# Redesigning a nanobody against a SiaC family protein

The starting design was a 114-residue nanobody with no well-defined modelled position on its target, a SiaC family regulatory phosphoprotein domain-containing protein from Cytophagales. All structures and binding effects described here came from computation, not experiment.

Target sequence: MRPLVYEQTRFSPRVIFDAGNGVFEMEGTLMLEDNKVFFQTINRWWRIYQQSPNPQTKIVCKLNYYTLATDNFLMQWLYVLKDIPNVELIWYYNPDDWEMQEYATTYQSNYSFVKLKEEKVR

Starting nanobody: QVQLVESGGGLVQVGGSLRLSCVVSGSDFDGVNVGWYRQAPGKRREMVADIFFPDIINYAGSVKGRFTISRDNAKKTSYLQMNNVKPEDTGVYYCRLGPSSRYWGQGTQVTVSS

Here is the predicted structure of the unmutated complex.
């Protein structure tokens, strides 16, 4: 399966999804209202991956988001991920960001494969 | 501009029924989490029911079997059907979009009387 790699921009995260090397990382900001192609590409990649997944799938995620469009993407993404065997999503969050903490807690409450970790900010 | 407007609150007798509505405007509704919360006097706001994408429904233990959450995507509306109400169901009921604290309604009062 071909890796999905995106460079970080001011409004979109760095993405490395590489099944061959077992690296699944997304880090940065998701703040663009018009990110439909970006979200569709990521969701399509994971829908293909779930048909022949690795024995273990560990995803590291560190995102900043505040829009309903970002929520819609994350909900669709988590819905695909839930069916991948032995999947784990490590979600790093800033404990000083009350709104982000509420997001992370809500997603973990609905998906047991989501694990929260505090990001050390100093 | 996103707006949420709750309606259908009021006075209801113990054991009675009431249906709350939350109409959403200024946003896409399909594929968005929607939830109902309540706050009784002197208590923290608590989750009552939510619909998590795509159709995962959760209820608080205190209302399970008595309340039903639903949505009509064409009308951008969520409903909370409250049956067999109890005095402890008294409070202000809020609807919410997504897990974000920015998208709350103003609330509608439900008062359960004997």
């Amino acid at each position: 399966m071909r890796p999905l790699v995106y460079e970080q921009t001011r409004f979109s995260p760095r993405v490395i999804f590489d099944a061959g090397n077992g690296v699944f990382e997304m880090e940065g900001t998701l703040m663009l209202e018009d990110n439909k192609v970006f979200f569709q590409t990521i969701n399509r990649w994971w829908r293909i991956y779930q048909q022949s997944p690795n024995p273990q799938t560990k995803i590291v995620c560190k995102l900043n988001y505040y829009t309903l469009a970002t929520d819609n993407f994350l909900m669709q993404w988590l819905y695909v991920l839930k069916d991948i065997p032995n999947v784990e999503l490590i979600w790093y969050y800033n404990p000083d960001d009350w709104e982000m903490q509420e997001y992370a807690t809500t997603y973990q409450s609905n998906y047991s494969f989501v694990k929260l970790k505090e990001e050390k900010v100093r | 501009q996103v707006q949420l407007v709750e309606s259908g609150g009021g006075l209801v007798q113990v054991g009675g029924s009431l249906r709350l509505s939350c109409v959403v405007s200024g946003s896409d509704f399909d594929g968005v989490n929607v939830g109902w919360y309540r706050q009784a006097p002197g208590k923290r706001r608590e989750m009552v029911a939510d619909i998590f994408f795509p159709d995962i429904i959760n209820y608080a233990g205190s209302v399970k079997g008595r309340f039903t959450i639903s949505r009509d995507n064409a009308k951008k509306t969520s409903y909370l059907q409250m049956n067999n109400v109890k005095p402890e169901d008294t409070g202000v009921y809020y609807c919410r979009l997504g897990p974000s604290s920015r998208y709350w309604g103003q609330g509608t009062q439900v008062t359960v009387s004997s």

Residues are numbered sequentially along each chain, without an antibody numbering scheme. Every replacement was made in the nanobody, and each candidate was built from the running best and compared with it.

## N33Y, F53Y and P99L

This candidate changed one residue in each binding loop: Asn33 in CDR1, Phe53 in CDR2 and Pro99 in CDR3. None had contacts that could be assigned. It was predicted to bind far more tightly and became the running best.

The nanobody now settled on a largely helical face. Tyr33 lay against target Met75, and Tyr53 against Met75, Gln76 and Tyr79. Leu99 packed on target Tyr103, Thr106 and Tyr107, while its backbone hydrogen-bonded to Asp71. Larger nonpolar surfaces plausibly suited this aromatic face, though this comparison could not divide the credit.

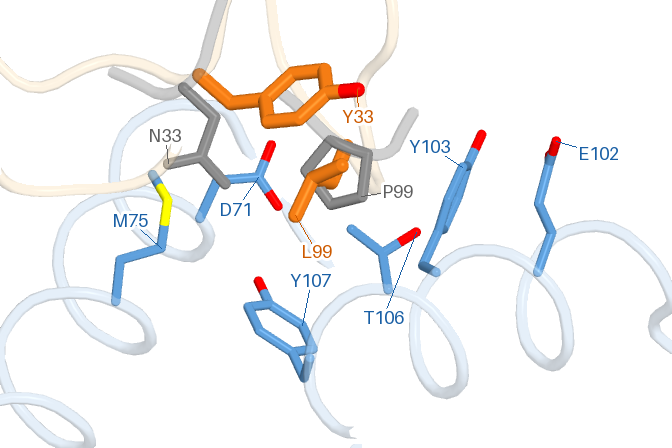
P99L and N33Y near target Asp71, Met75, Tyr103, Thr106 and Tyr107, with old side chains gray, new ones orange and target residues blue. The close-ups each come from a single predicted structure, whose polar contacts are dashed; the text goes by what most predictions agree on, which may be fewer bonds.

## Y33Q, L99N and S100W

Tyr33 had rested on target Met75, and Leu99 on Tyr103, Thr106 and Tyr107. Ser100 had touched target Tyr66 and Tyr103 and hydrogen-bonded to Asp71. The candidate underperformed badly in silico and had no reliable pose. Polar amides may have been poor substitutes for two packing residues, or tryptophan may have crowded the loop.

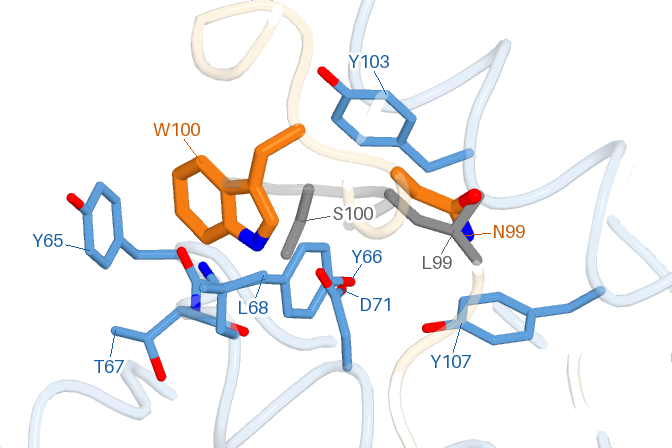
S100W and L99N superimposed on the earlier pose, near target Tyr65, Tyr66, Asp71, Tyr103 and Tyr107.

## Y53F, P54I and L99P

In CDR2, Tyr53 had spanned target Met75, Gln76 and Tyr79, and Pro54 had touched Tyr79. Leu99 had supplied packing and a backbone bond to target Asp71. Predicted binding was much weaker, with no settled placement. Moving prolines in and out of two loops could have altered the shape of both.

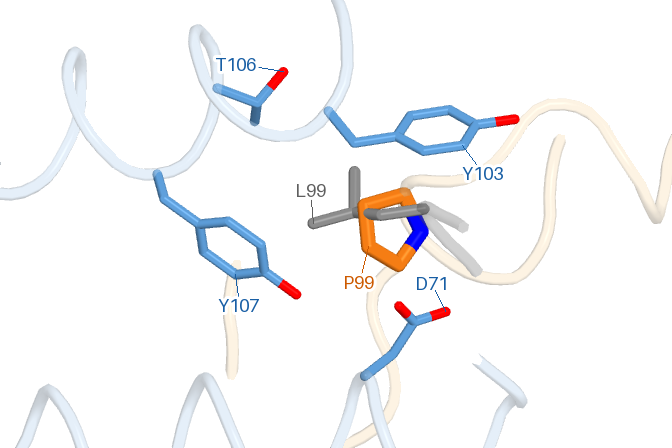
L99P superimposed on the earlier pose, beside target Asp71, Tyr103, Thr106 and Tyr107.

## Y53F and L99P

Here Pro54 stayed, while Tyr53, beside target Tyr79, and Leu99, bonded to Asp71, reverted to their starting residues. The candidate was predicted to bind more weakly.

Phe53 kept the same partners. Pro99 still packed but, having no amide hydrogen, lost the backbone bond to target Asp71, a likely cost. The survival of a pose pointed to P54I as the extra liability in the previous candidate. It also showed that Tyr33, the only remaining difference from the start, was enough to give a defined placement.

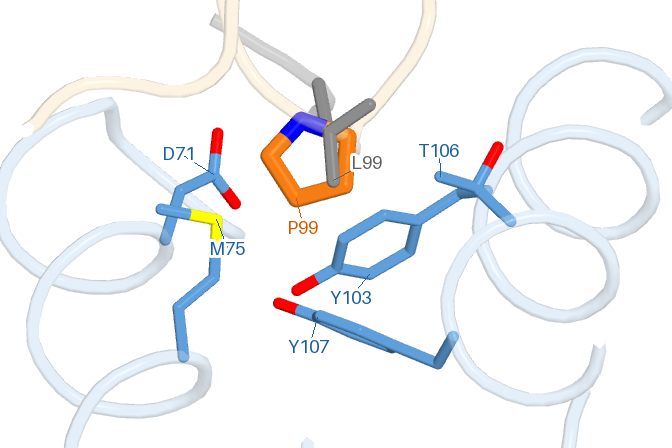
L99P with target Asp71, Met75, Tyr103, Thr106 and Tyr107.

## L99M

Methionine replaced the leucine that sat against target Tyr103, Thr106 and Tyr107. It underperformed in silico. Met99 retained those contacts and the Asp71 bond, and added packing on target Met75 and a backbone bond to Tyr103. The contacts did not explain the loss; perhaps branched leucine fitted more snugly than a flexible, linear chain.

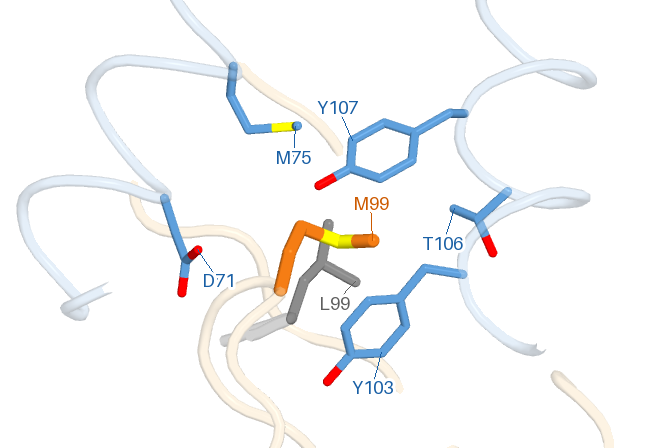
L99M among target Asp71, Met75, Tyr103, Thr106 and Tyr107.

## F52Y, L99P and R102K

Phe52 in CDR2 had packed on target Met75, Thr106, Tyr107, Asn110 and Tyr111. In CDR3, Leu99 had bonded to target Asp71, and Arg102 had formed salt bridges with Glu99 and Glu102. The combination was predicted to bind more weakly.

The pose shifted. Tyr52 hydrogen-bonded to the backbone of target Asn110 but left Thr106 and Tyr107, and Lys102 found no stable partner. Both Pro99 and Ser100 lacked their backbone bonds to target Asp71, so several losses probably contributed.

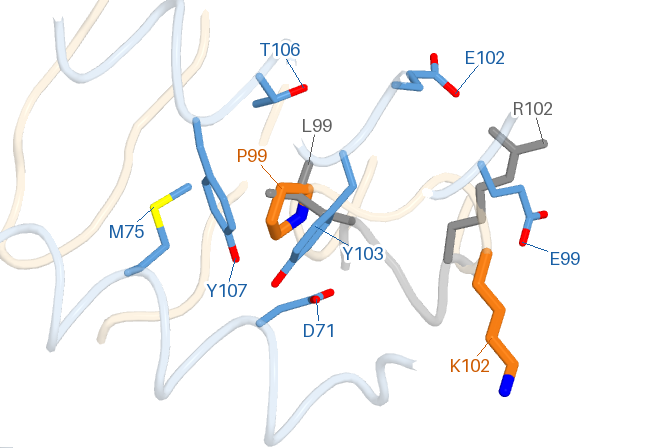
L99P and R102K near target Asp71, Glu99, Glu102, Tyr103 and Tyr107.

## S100K

Ser100, in CDR3, had touched target Tyr66 and Tyr103 and bonded to Asp71 through both side chain and backbone. With lysine there, the candidate outperformed the running best in silico and took its place.

Lys100 kept the backbone bond, lay along target Tyr65 and Tyr103, hydrogen-bonded to the Tyr65 backbone and formed a salt bridge with Asp97. Neighbouring Ser101 gained a bond to the backbone of target Tyr66. Lysine's reach probably mattered, letting its carbon chain cover aromatic rings while its charged tip met acceptors beyond a serine's range.

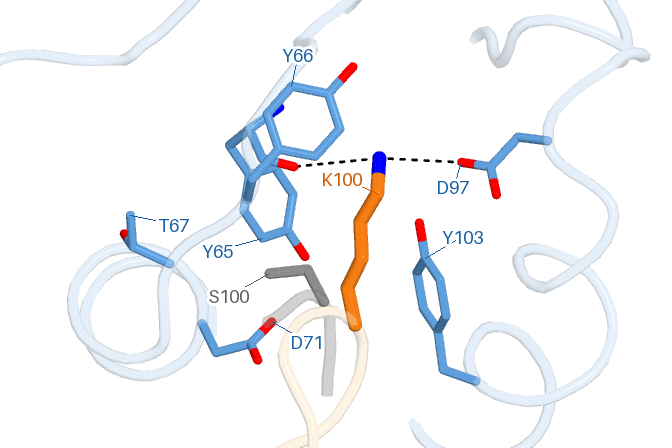
S100K with target Tyr65, Tyr66, Asp71, Asp97 and Tyr103.

## G31N and L99P

Gly31 in CDR1 had only grazed target Asn72 and Met75. Leu99 by now packed on Met75, Thr106 and Tyr107, still bonding to Asp71. This pair was predicted to bind far more weakly. Asn31 added no real contact, Pro99 forfeited the backbone bond, and Ser101 lost its hold on target Tyr66 and Thr67. The disturbance seemed to spread along CDR3, though losing glycine's flexibility may also have hurt.

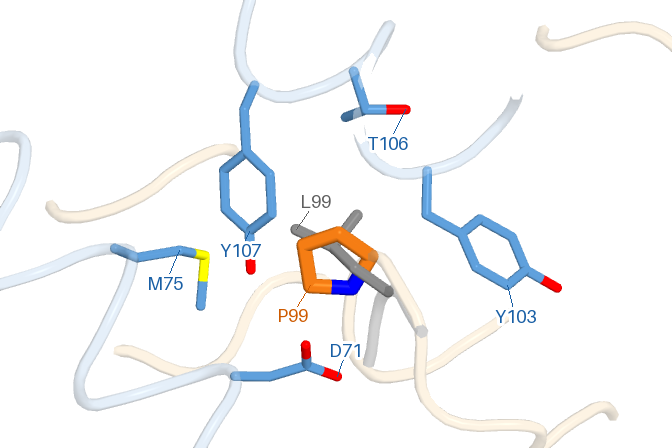
L99P alongside target Asp71, Met75, Tyr103, Thr106 and Tyr107.

## P54F, S101T and R102K

Pro54 had touched target Tyr79, and Arg102 had paired with Glu99 and Glu102. Ser101 had packed on target Thr67 and bonded to Tyr66 and Asp71. The candidate underperformed by a wide margin in silico.

Phe54 spread over target Met75, Gln76 and Tyr79, while Tyr53 lost Tyr79. Thr101 bonded to the target's Tyr66 and Thr67 backbone, but neither it nor Leu99 kept a backbone bond to Asp71. Lys102 held only target Glu99. The new packing apparently could not offset the lost anchoring.

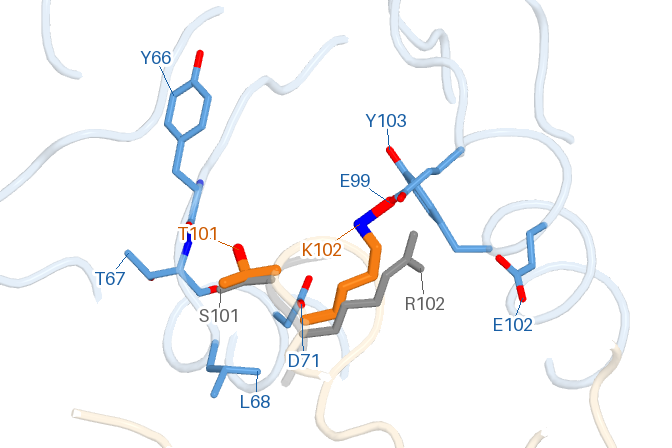
S101T and R102K near target Tyr66, Thr67, Leu68, Asp71, Glu99 and Glu102.

## G31D and L99M

These replacements involved Gly31, at the fringe near target Asn72 and Met75, and Leu99, against Met75, Thr106 and Tyr107. Weaker binding was predicted. Asp31 remained marginal, and Met99 kept the Asp71 bond but exchanged target Met75 for Tyr103. Tyr33 also left Met75, and Arg96 lost its salt bridge to target Glu102. Methionine had already cost something alone, so aspartate's share was unclear.

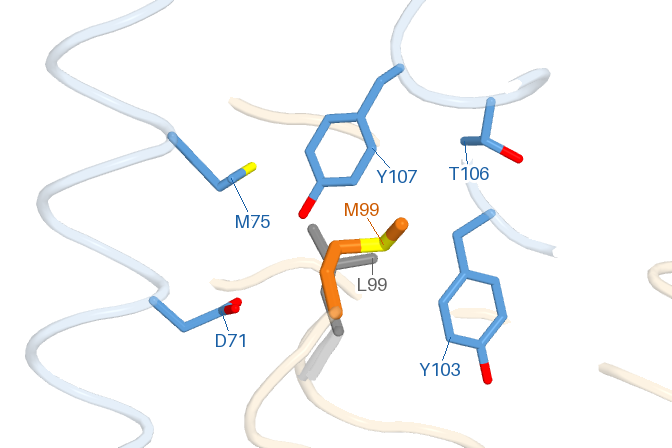
L99M near target Asp71, Met75, Tyr103, Thr106 and Tyr107.

## L97S

Leu97 in CDR3 had made only slight contact with target Leu68. The serine candidate was predicted to bind much more weakly and could not be placed with confidence. So light a contact hardly explained this. Leucine may have braced the loop itself, in addition to covering a hydrophobic spot on the target.

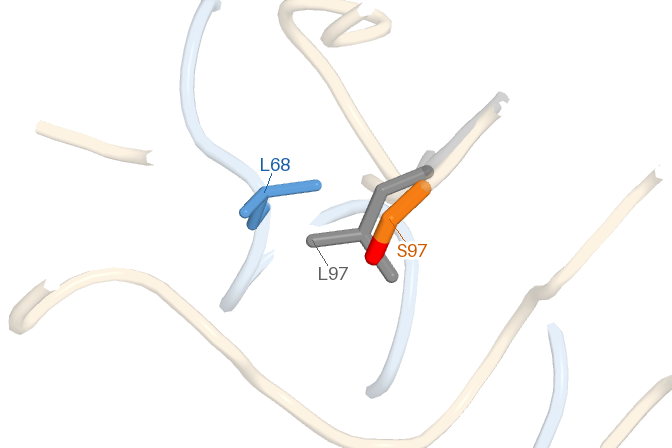
L97S superimposed on the earlier pose, next to target Leu68.

## Y53W and L99P

Tyr53 had covered target Met75, Gln76 and Tyr79, while Leu99 had bonded to Asp71 and packed on Met75, Thr106 and Tyr107. In silico, the pair underperformed heavily. Trp53 reached no new partner. Pro99 lacked the Asp71 bond, and Ser101 again lost target Tyr66 and Thr67. That repeated pattern implicated proline, leaving tryptophan's own effect unresolved.

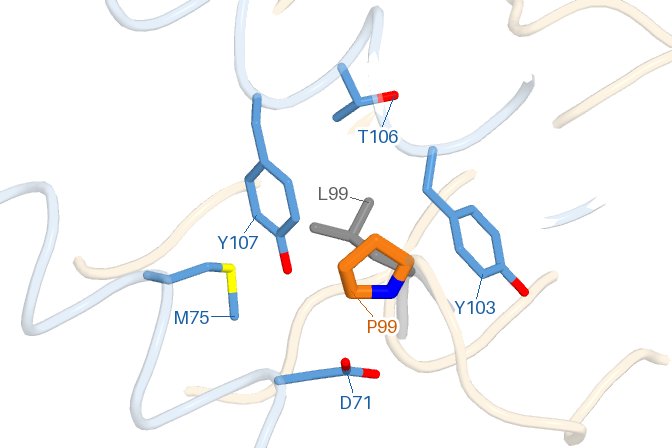
L99P beside target Asp71, Met75, Tyr103, Thr106 and Tyr107.

## V32A and R102K

Val32 in CDR1 had packed on target Asn72, and Arg102 had bridged Glu99 and Glu102. The candidate was predicted to bind more tightly and became the running best.

Ala32 only brushed target Asn72 and Met75, Lys102 paired with Glu102 alone, and Ile56 gained packing on target Tyr111. Smaller side chains may have let the nanobody seat better, but the contacts offered little explanation. R102K had also appeared in two weaker combinations, and neither replacement was tested alone.

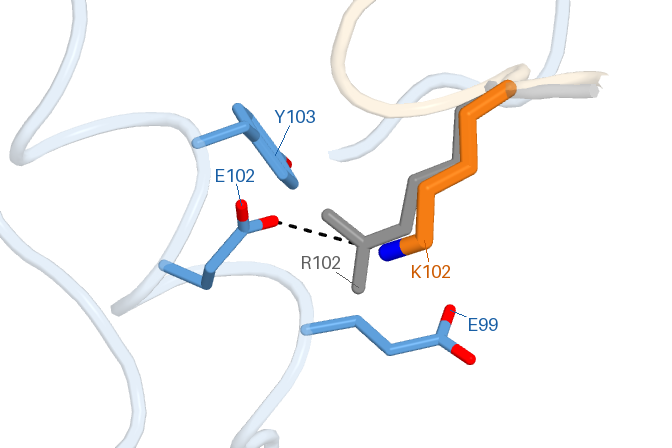
R102K with target Glu99, Glu102 and Tyr103.

## V34I

Val34 in CDR1 had no persistent contact with the target. Isoleucine left predicted binding essentially unchanged, and the running best stood. Ile34 also stayed off the interface. Lys102 picked up a salt bridge to target Glu99, evidently without appreciable benefit.

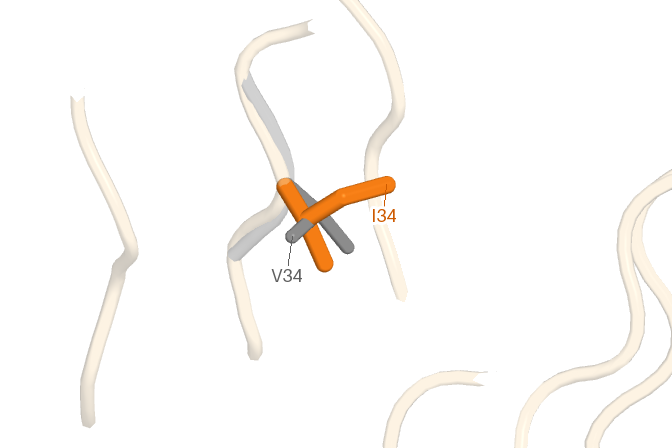
V34I, with no target residue close enough to be drawn.

## D28V

Asp28 in CDR1 had lain at the edge of the site, scarcely touching target Leu68. The valine candidate performed about equally in silico and was not retained. Val28 was just as peripheral, probably too distant for its hydrophobic surface to help.

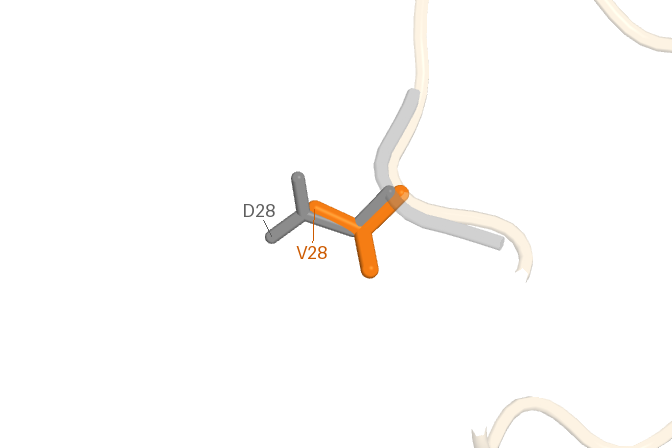
D28V, with no target residue within drawing range.

## L99K

Lysine replaced the leucine lying against target Met75, Thr106 and Tyr107. The candidate was predicted to bind far more weakly.

Lys99 kept the backbone bond to target Asp71 but packed only on Tyr103. Lys100 lost a hydrogen bond to target Tyr103, and Ser101 lost its backbone bond to Asp71 while gaining one to Thr67. A charged tip probably suited this largely nonpolar patch poorly, although the same residue had helped one position along.

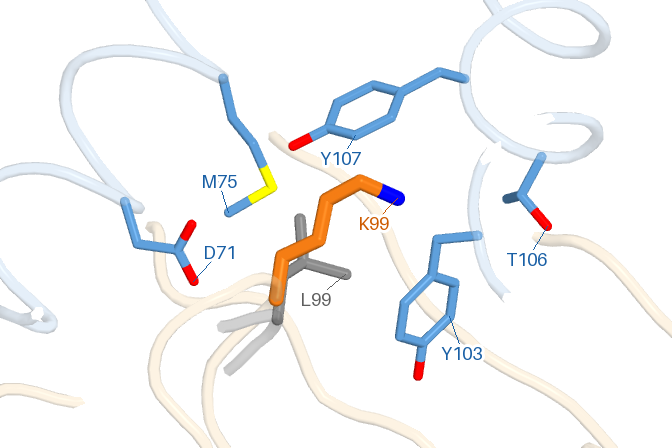
L99K among target Asp71, Met75, Tyr103, Thr106 and Tyr107.

## Y33R and R96S

Tyr33 had packed on target Met75, and Arg96 in CDR3 had formed a salt bridge with Glu102. Together, the replacements underperformed in silico. Arg33 still reached Met75, but Ser96 had no lasting partner. Leu99 moved from target Met75 toward Tyr103, and Lys100 lost its Tyr103 hydrogen bond. Either the missing charge pair or the missing aromatic ring could have been responsible.

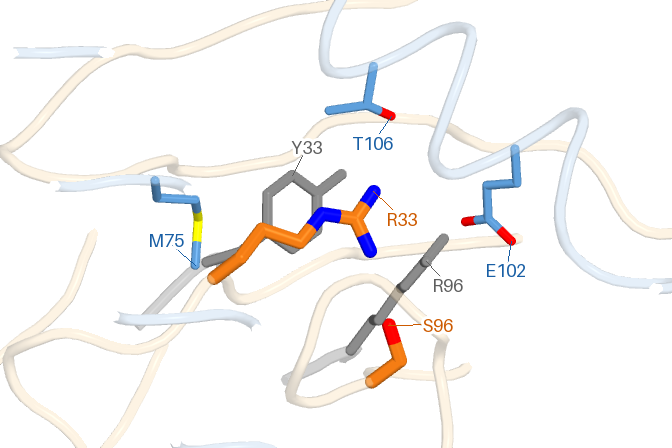
Y33R and R96S with target Met75, Glu102 and Thr106.

## D28E and V34I

Asp28 had barely reached target Leu68, and Val34 had made no consistent contact. Predicted binding was about the same, so the running best stayed. Glu28 remained at the fringe and Ile34 off the interface, consistent with both positions tolerating modest changes.

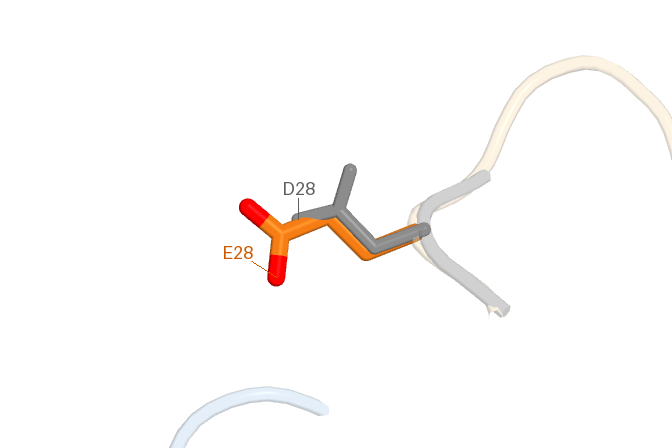
D28E, with no target residue near enough to show.

## R96S, G98L and L99F

Within CDR3, Arg96 had paired with target Glu102, Gly98 had grazed Leu68 and Asp71, and Leu99 had packed on Met75, Thr106 and Tyr107. The candidate was predicted to bind much more weakly, and no dependable pose emerged. Two bulkier residues may have crowded the loop just as it lost a salt bridge, but their effects could not be separated.

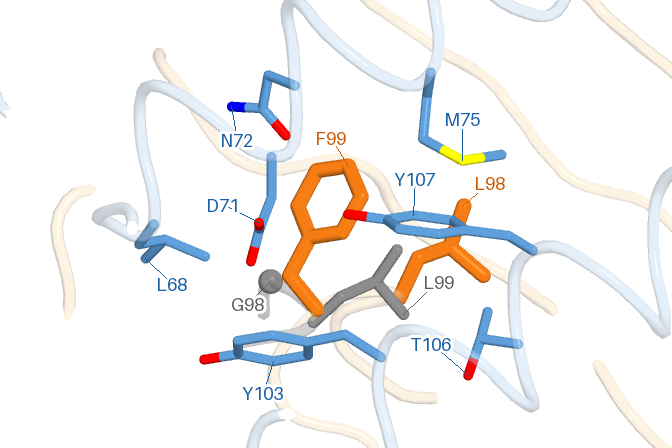
L99F and G98L superimposed on the earlier pose, near target Leu68, Asp71, Met75, Tyr103 and Tyr107.

## The resulting design

The best design overall carried V32A, N33Y, F53Y, P99L, S100K and R102K. It had a confidently modelled interface and was predicted to bind far more tightly than the start.

Final nanobody: QVQLVESGGGLVQVGGSLRLSCVVSGSDFDGAYVGWYRQAPGKRREMVADIFYPDIINYAGSVKGRFTISRDNAKKTSYLQMNNVKPEDTGVYYCRLGLKSKYWGQGTQVTVSS

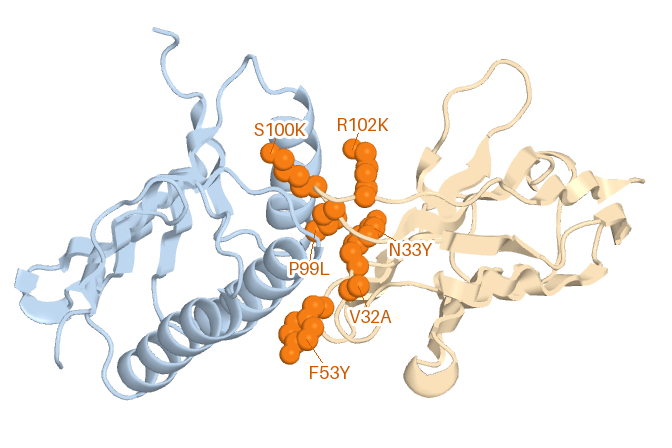
The whole final complex, with the target pale blue, the nanobody pale orange and side chains that differ from the start as orange spheres.

## What this target wants from a binder

The predictions favored a CDR3 whose backbone at positions 99, 100 and 101 hydrogen-bonded to target Asp71. They preferred leucine at 99, against target Met75, Thr106 and Tyr107, and lysine at 100, along Tyr65 and Tyr103. Ser101 rested on target Thr67 and Leu97 on Leu68, while positive side chains at 96 and 102 paired with Glu102.

The favored designs also covered target Met75 with aromatic rings from Tyr33, Phe52 and Tyr53, with Phe52 extending toward Tyr107 and Tyr111. Pro54 met target Tyr79, Ile56 met Tyr111, and Asn58 hydrogen-bonded to Asn110. A small residue at 32 was favored in combination with Lys102, while the changes tried at 28 and 34 made little difference.

The predictions argued most directly against methionine or lysine at 99, serine at 97 and isoleucine at 54. Every candidate that restored Pro99 also underperformed, as did the combinations that removed Tyr33 or Arg96. Added contacts alone were a poor guide: the models favored side chains that fitted while preserving the backbone bonds to target Asp71.